# Mutations in a nanobody designed against an Alkalimarinus AraC family regulator

The target was an AraC family transcriptional regulator from Alkalimarinus, possibly a single domain of the full protein. The site was largely helical, with a few loop residues, and mixed hydrophobic side chains with polar and charged ones.

Target sequence: MALDLTFVATKIQLVWREKPETVCCSLSQMAAELKMSRRTLQRKLKEENTCYLSLQDSARLDLTICFLAAGKSVEEISDALGFADRRCFTRAFKRWTGNSPRAYIKQL

Starting nanobody: QVQLQESGGGLVQAGGSLRLSCAVSGIRVSLQPMYWYRQAPGKQRELVAIILILEGTIYADSAKGRFTISRDNTKNTVYLQMDNLKPEDTAVYYCNAIIDGRHYWGQGTQVTVSS

Backbone model:
């Protein structure tokens, strides 16, 4: 964990670990949380060979996997992650994994 | 360019242990979930274990209590410790990552468990 704190990506992941409901927050909102400008946060992430959307998608996938393993429905997960509806969530999940949530659950 | 390379497979007697490694380049193993899958002859590829970025691990029922997934961010490597191996664990083991909807696979490492 100490090595991870030199990276801003790690700081973002720690915020989401402590407050999973914030995974949907904007880059600007996260920058404010970390007490830096949006531009500074973007620059630091670029220096770390990543970007906010990529981290956010990975964290959303991460939380989705946790919720599926815990037996939550697709509807419950969609609501928890801040998607407008089940169809929006299913499209995003397929983008992240190449599979529908239903197909993915069968592997678990 | 993202590359995953598995190693550490081999022949082992039932009850024995193996540690598989997945050396990763082109991405950091800490930035997305990492997976182990396996495929036995004549069977479909199946999930074995997942290591998450926010915290935690998930195991298929066949692996629970016997297998442990871990990662070393310094070496950019993911591991699968396999204990109390059984003949039904015989398979090619693959590590996997999903980045922007795209799956990346290693070449696989053969694990053979004799009775």
């Amino acid at each position: 964990m100490a090595l991870d704190l030199t990276f801003v990506a790690t700081k973002i992941q720690l915020v989401w670990r402590e407050k999973p409901e914030t995974v949907c927050c904007s880059l600007s909102q996260m920058a404010a949380e970390l007490k830096m400008s949006r531009r500074t946060l973007q620059r630091k992430l670029k220096e770390e060979n990543t970007c906010y959307l990529s981290l956010q998608d990975s964290a959303r996938l991460d939380l989705t996997i946790c919720f599926l393993a815990a037996g939550k429905s697709v509807e419950e997960i969609s609501d928890a992650l801040g998607f407008a509806d089940r169809r929006c969530f299913t499209r995003a999940f397929k983008r992240w994994t190449g599979n529908s949530p239903r197909a993915y659950i069968k592997q678990l | 360019q993202v590359q995953l390379q598995e190693s550490g497979g081999g022949l082992v007697q039932a009850g024995g242990s193996l540690r598989l490694s997945c050396a990763v380049s082109g991405i950091r193993v800490s930035l997305q979930p990492m997976y182990w899958y396996r495929q036995a002859p004549g069977k479909q590829r199946e999930l074995v274990a997942i290591i998450l970025i926010l915290e935690g691990t998930i195991y298929a029922d066949s692996a629970k209590g016997r297998f442990t997934i871990s990662r070393d961010n310094t070496k950019n490597t993911v591991y699968l410790q396999m204990d109390n191996l059984k003949p039904e664990d015989t398979a090619v083991y693959y590590c996997n990552a999903i980045i922007d909807g795209r799956h990346y696979w290693g070449q696989g490492t053969q694990v053979t468990v004799s009775s």

All structures and all gains or losses in binding were computed, and none was checked by experiment. Each variant was built from and compared with the parent, the best design up to that point. Residues are numbered sequentially along each chain, not by an antibody scheme, and all mutations are in the nanobody.

## Ile53Arg + Leu54Gln

In CDR2, Ile53 lay against target Ser58, Ala59 and Asp62, and Leu54 against target Gln13, Trp16, Asp62 and Leu63. Both backbones hydrogen-bonded to target Asp62, and that of Leu54 also to target Arg17. The variant gave a large predicted loss. It could not be placed reliably on the target, possibly because polar side chains were poor substitutes for two closely packed hydrophobic ones.

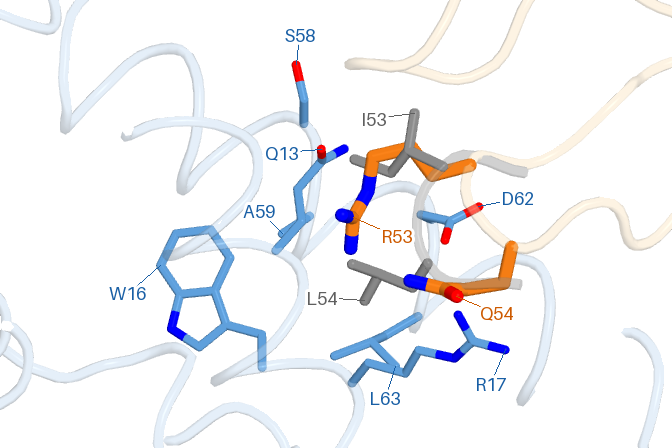
Ile53Arg + Leu54Gln near target Gln13, Trp16, Ser58 and Asp62, with old side chains gray, new ones orange and target residues blue. Here and below, any dashes link polar atoms that lie close in one sampled model; the text follows the consensus of the predictions, so the two can differ.

## Pro33Ile

Pro33 in CDR1 rested on target Leu61 and Asp62. Predicted binding was essentially unchanged by isoleucine, and the parent was kept. Ile33 additionally reached target Ile65, but nanobody Leu31 lost its backbone hydrogen bond to target Ser58, and nanobody Ile53 traded packing against target Ala59 and Asp62 for Gln13. These shifts may have cancelled out.

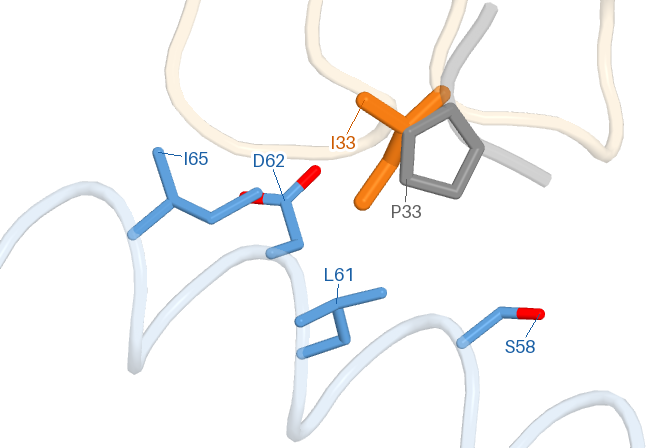
Pro33Ile beside target Leu61, Asp62 and Ile65.

## Arg28Asn + Leu31Gln

In CDR1, Arg28 lay against target Phe7 and hydrogen-bonded to the backbone of target Glu48, while the Leu31 backbone bonded to target Ser58. A predicted loss followed. Gln31 preserved the backbone bond, but Asn28 made no lasting contact, suggesting that it was too short to stand in for arginine.

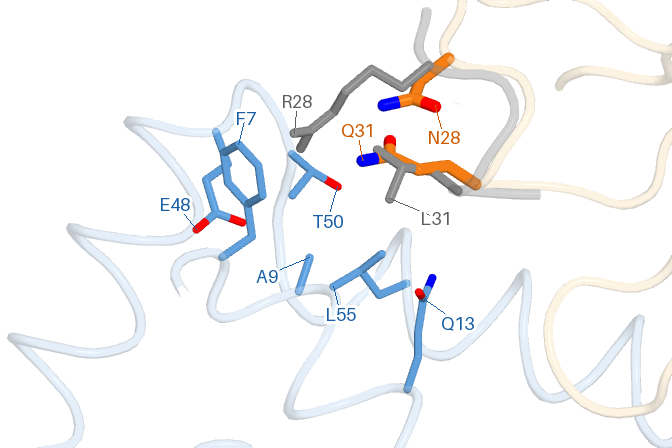
Arg28Asn + Leu31Gln with target Phe7, Glu48 and Leu55.

## Ser30Arg + Leu52Phe

Ser30 in CDR1 made a backbone hydrogen bond to target Gln13, and Leu52 in CDR2 sat against target Asp62 and Ile65. The pair produced a large predicted loss. No dependable binding mode emerged; either of the bulkier side chains could have crowded the interface.

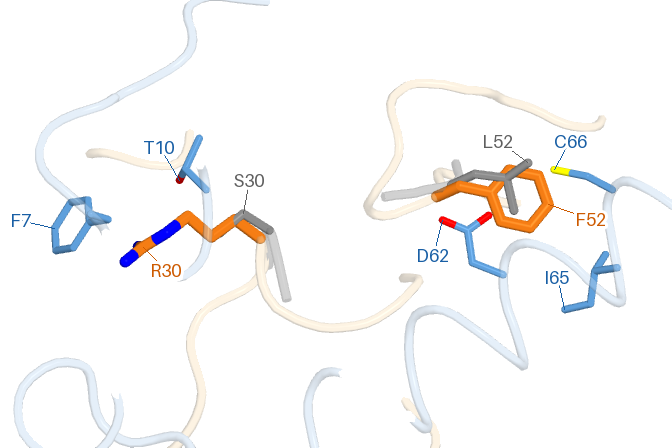
Ser30Arg + Leu52Phe near target Phe7, Thr10, Asp62 and Ile65.

## Leu52Phe + Ile58Leu

Within CDR2, Leu52 contacted target Asp62 and Ile65, and Ile58 contacted target Ile65 and Ala69. The predicted loss was large. Phe52 added target Cys66 to its partners, but Leu58 only grazed the target, and nanobody Gly101 lost its backbone bond to target Arg95. The ring may have displaced the nanobody, although poorer packing at position 58 could also have been responsible.

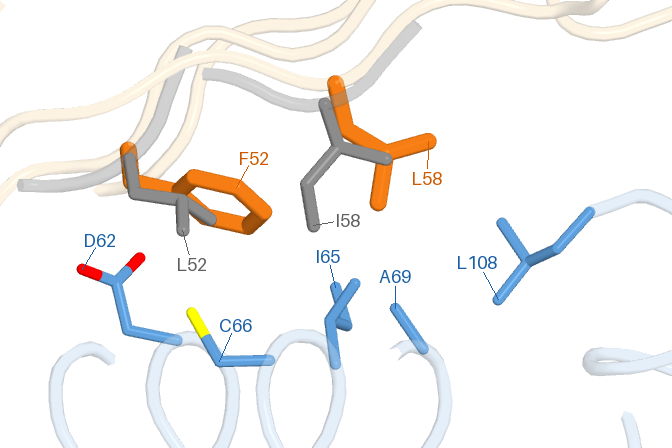
Leu52Phe + Ile58Leu beside target Asp62, Ile65, Cys66 and Ala69.

## Ser30Leu + Leu31Pro

The backbones of Ser30 and Leu31 hydrogen-bonded to target Gln13 and Ser58, respectively. Replacing both led to a large predicted loss, with no reliable model of the complex. Proline restricts the backbone and lacks an amide hydrogen, so it may have distorted CDR1, but its effect was not separated from that of Leu30.

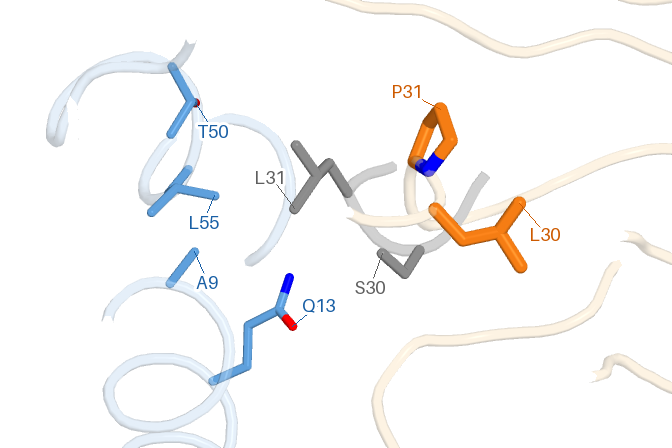
Ser30Leu + Leu31Pro with target Ala9, Gln13, Thr50 and Leu55.

## Arg28Tyr + Leu31Val

Arg28 engaged target Phe7 and Glu48, and the Leu31 backbone bonded to target Ser58. This variant showed a large predicted loss. Tyr28 lay against target Phe7, Glu48 and Asn49, while Val31 made only glancing contacts. Neither position retained its hydrogen bond, which the wider aromatic contact apparently did not make up for.

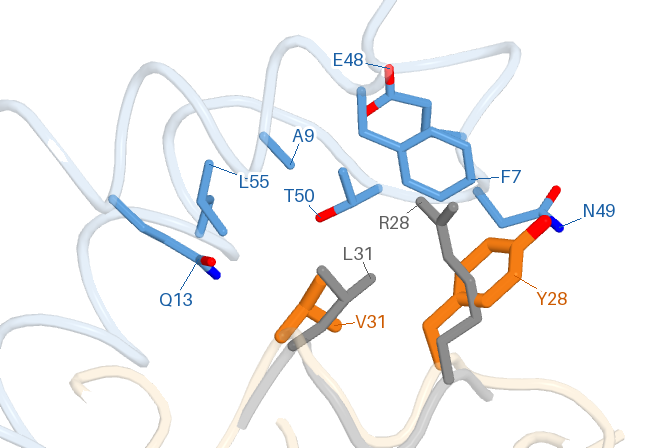
Arg28Tyr + Leu31Val near target Phe7, Glu48, Asn49 and Leu55.

## Arg28Glu + Tyr35Lys

Arg28 contacted target Phe7 and Glu48, whereas Tyr35, also in CDR1, only brushed target Leu61, Ile65 and Tyr104. The result was a predicted loss. Glu28 still met target Phe7 and Lys35 grazed target Tyr104, but the hydrogen bonds from nanobody positions 28, 30 and 31 disappeared. A negative charge near target Glu48 may have unsettled the loop, though Lys35 could have contributed.

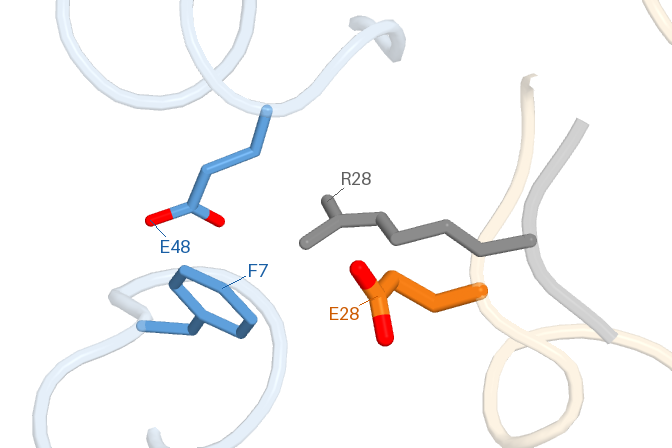
Arg28Glu beside target Phe7 and Glu48.

## Pro33Phe + Gly101Asp

Pro33 touched target Leu61 and Asp62, and Gly101 in CDR3 made a backbone-to-backbone hydrogen bond with target Arg95. Together the mutations caused a large predicted loss, leaving the nanobody's placement uncertain. Phenylalanine may have been too large for a space that accepted isoleucine, or aspartate may have disfavored a backbone shape open to glycine.

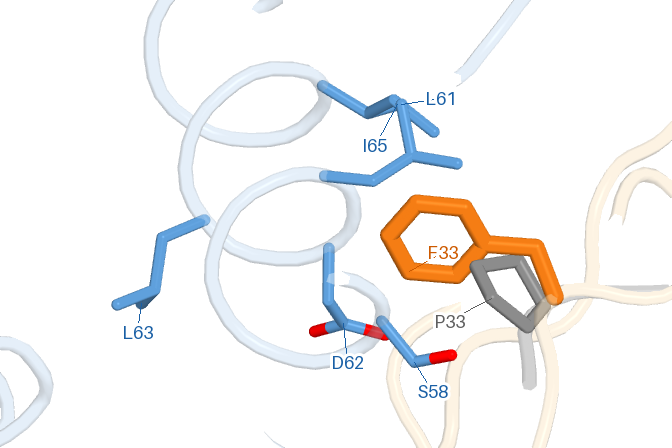
Pro33Phe, overlaid on the parent's pose, with target Leu61, Asp62 and Ile65.

## Leu52Glu

Leu52 sat against target Asp62 and Ile65. This single mutation was enough for a large predicted loss. No trustworthy complex was obtained, but glutamate would plausibly have removed hydrophobic packing while placing a negative charge beside target Asp62.

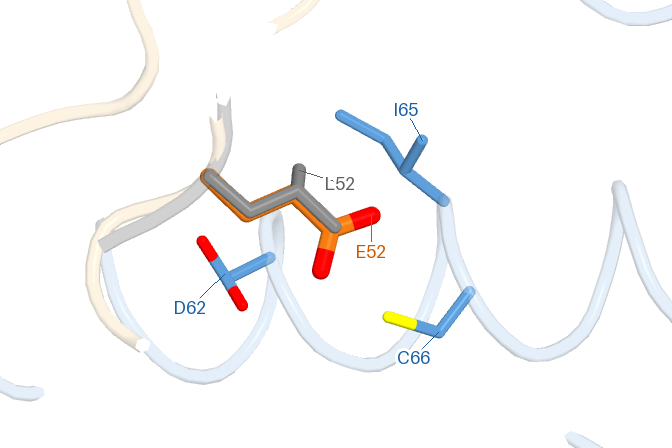
Leu52Glu, overlaid on the parent's pose, near target Asp62, Ile65 and Cys66.

## Gln32Asn + Glu55Gly

Gln32 in CDR1 lightly touched target Ser58, and Glu55 in CDR2 leaned on target Arg17. The combination registered a predicted loss. Neither new residue held a steady contact, and packing against target Phe7, Ala59 and Asp62 was reduced elsewhere. This suggested that the loops had shifted, without showing which mutation was responsible.

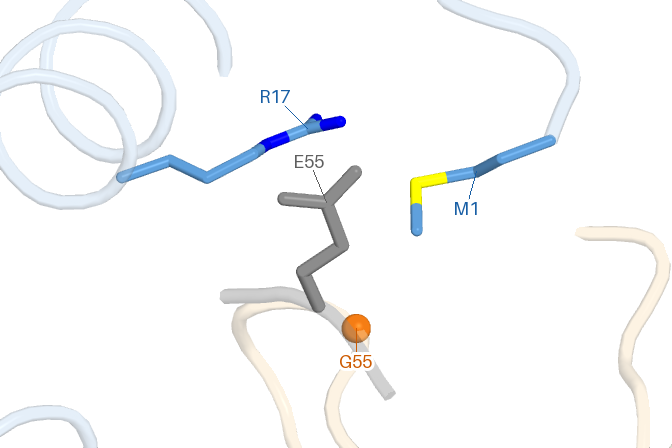
Glu55Gly with target Met1 and Arg17.

## Pro33Ile + Ile98Val

Pro33 rested on target Leu61 and Asp62, and Ile98 in CDR3 on target Thr97. The variant brought a predicted gain and became the parent. Ile33 again reached target Ile65, Val98 kept the contact with target Thr97, and nanobody Tyr35 now settled against target Tyr104. Because Pro33Ile alone had been neutral, Ile98Val appeared to make the difference, at least alongside Ile33. The smaller side chain may have let the neighboring surfaces fit more closely.

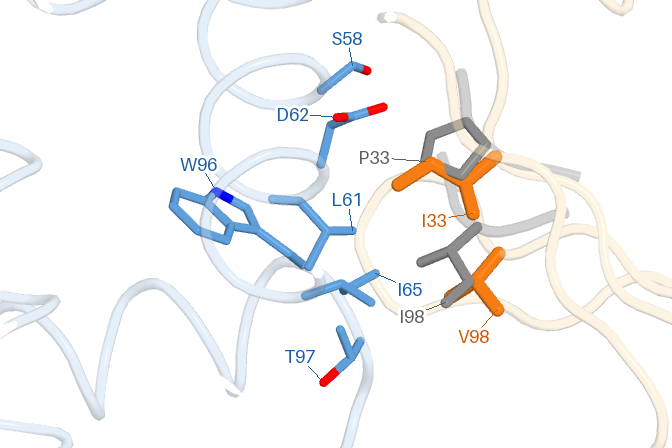
Pro33Ile + Ile98Val beside target Leu61, Asp62, Ile65 and Thr97.

## Asp100Ser + His103Asn

In CDR3, Asp100 skimmed target Arg95 and Trp96, and His103 hydrogen-bonded to the backbone of target Thr97. A large predicted loss resulted. Neither replacement made a persistent contact, and nanobody Tyr35 lost its packing against target Tyr104. Any relief from removing a negative charge near target Asp57 was apparently outweighed, perhaps by loss of the histidine's bond.

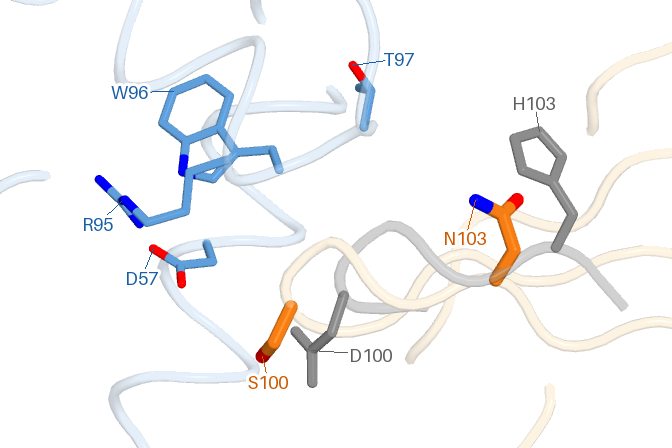
Asp100Ser + His103Asn near target Asp57, Arg95, Trp96 and Thr97.

## Leu31Val + Gln32Glu

In this parent, Leu31 lay against target Leu55, and Gln32 had no stable partner on the target. The pair yielded a predicted gain and was carried forward. Val31 retained target Leu55, Glu32 lightly touched target Ser54 and Ser58, and nanobody Ile53 regained packing against target Ala59 and Asp62 at the expense of Gln13. The direct contacts did little to explain the gain. Leu31Val had earlier accompanied a large predicted loss, so the partner mutation or the parent probably mattered.

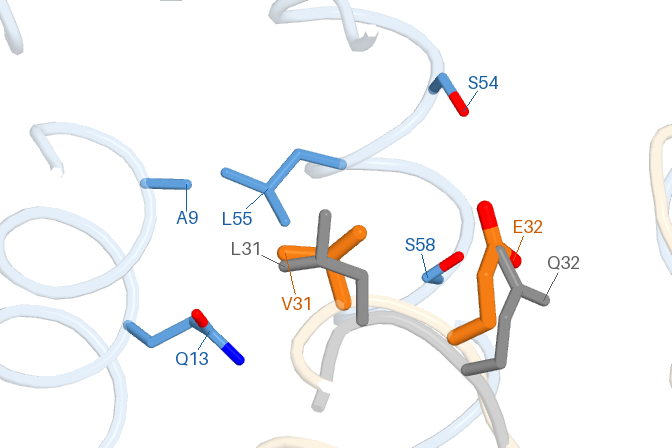
Leu31Val + Gln32Glu with target Ser54, Leu55 and Ser58.

## Val29Ile + Leu52Phe

Val29 in CDR1 had no regular contact with the target, while Leu52 met target Asp62 and Ile65. The outcome was a large predicted loss, with no well-defined complex. All three variants containing Phe52 had fared similarly, which pointed to the ring as a poor fit, although it was never tested alone.

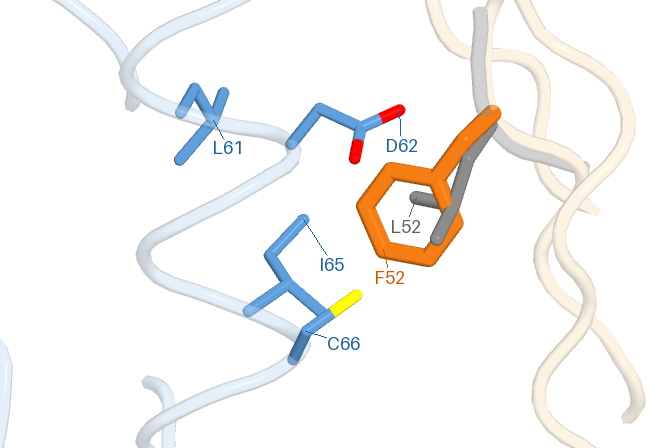
Leu52Phe, overlaid on the parent's pose, beside target Leu61, Asp62, Ile65 and Cys66.

## Glu55Gly

Glu55 now lay against target Met1 and Arg17 and formed a salt bridge with the latter. Removing its side chain gave a predicted gain, and the mutation was kept. Gly55 only brushed target Arg17, so the contacts did not account for the result. Glycine may have eased the CDR2 backbone into a more favorable shape. The earlier predicted loss with Glu55Gly could have reflected Gln32Asn or the different parent.

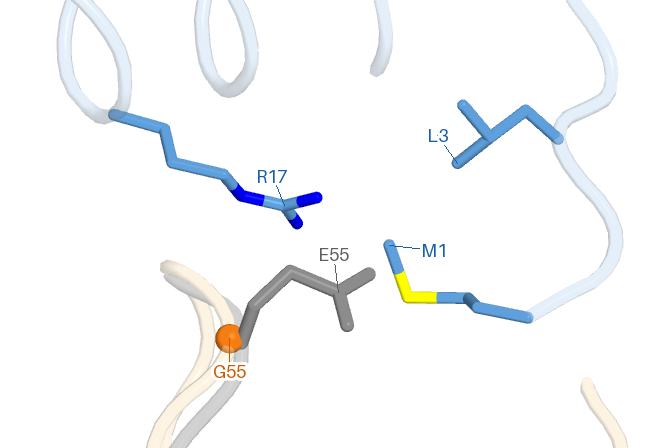
Glu55Gly near target Met1, Leu3 and Arg17.

## Leu31Val + Gln32Glu + Pro33Ile + Glu55Gly + Ile98Val

The best design overall combined these five mutations. It showed a large predicted gain over the starting nanobody, and its interface was modelled with confidence.

Final nanobody: QVQLQESGGGLVQAGGSLRLSCAVSGIRVSVEIMYWYRQAPGKQRELVAIILILGGTIYADSAKGRFTISRDNTKNTVYLQMDNLKPEDTAVYYCNAVIDGRHYWGQGTQVTVSS

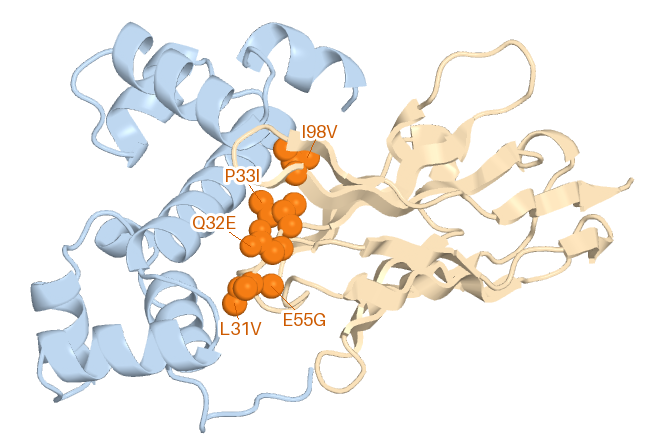
The whole final complex, with the target pale blue, the nanobody pale orange and side chains that differ from the start shown as orange spheres.

## What the predictions favored

At the center of the interface, the predictions favored aliphatic side chains at nanobody positions 52, 53 and 54. These covered the target surface around Trp16, Ala59, Asp62, Leu63 and Ile65, while the loop's backbone hydrogen-bonded to target Gln13 and Asp62. Compact branched residues suited the surrounding positions, with nanobody Val31 on target Leu55, Ile33 on target Leu61 and Ile65, and Val98 on target Thr97. In the final background, glycine was preferred at nanobody position 55, even at the cost of a salt bridge.

Further out, arginine was favored at nanobody position 28, where it ultimately lay against target Phe7 and formed a salt bridge with target Glu48. Nanobody Tyr35, Tyr37 and Leu47 engaged target Tyr104, Gln107 and Leu108. Hydrogen bonds tied the nanobody's Ser30 backbone to target Gln13, and its Gly101 and His103 to the target backbone from Arg95 to Thr97.

The predictions argued most directly against a negative charge at nanobody position 52, and repeatedly against phenylalanine there. On the weaker evidence of paired mutations, they also disfavored polar replacements at nanobody positions 53 and 54, bulky residues at 30, proline at 31, phenylalanine at 33, and the substitutions tried at Arg28, Gly101 and His103.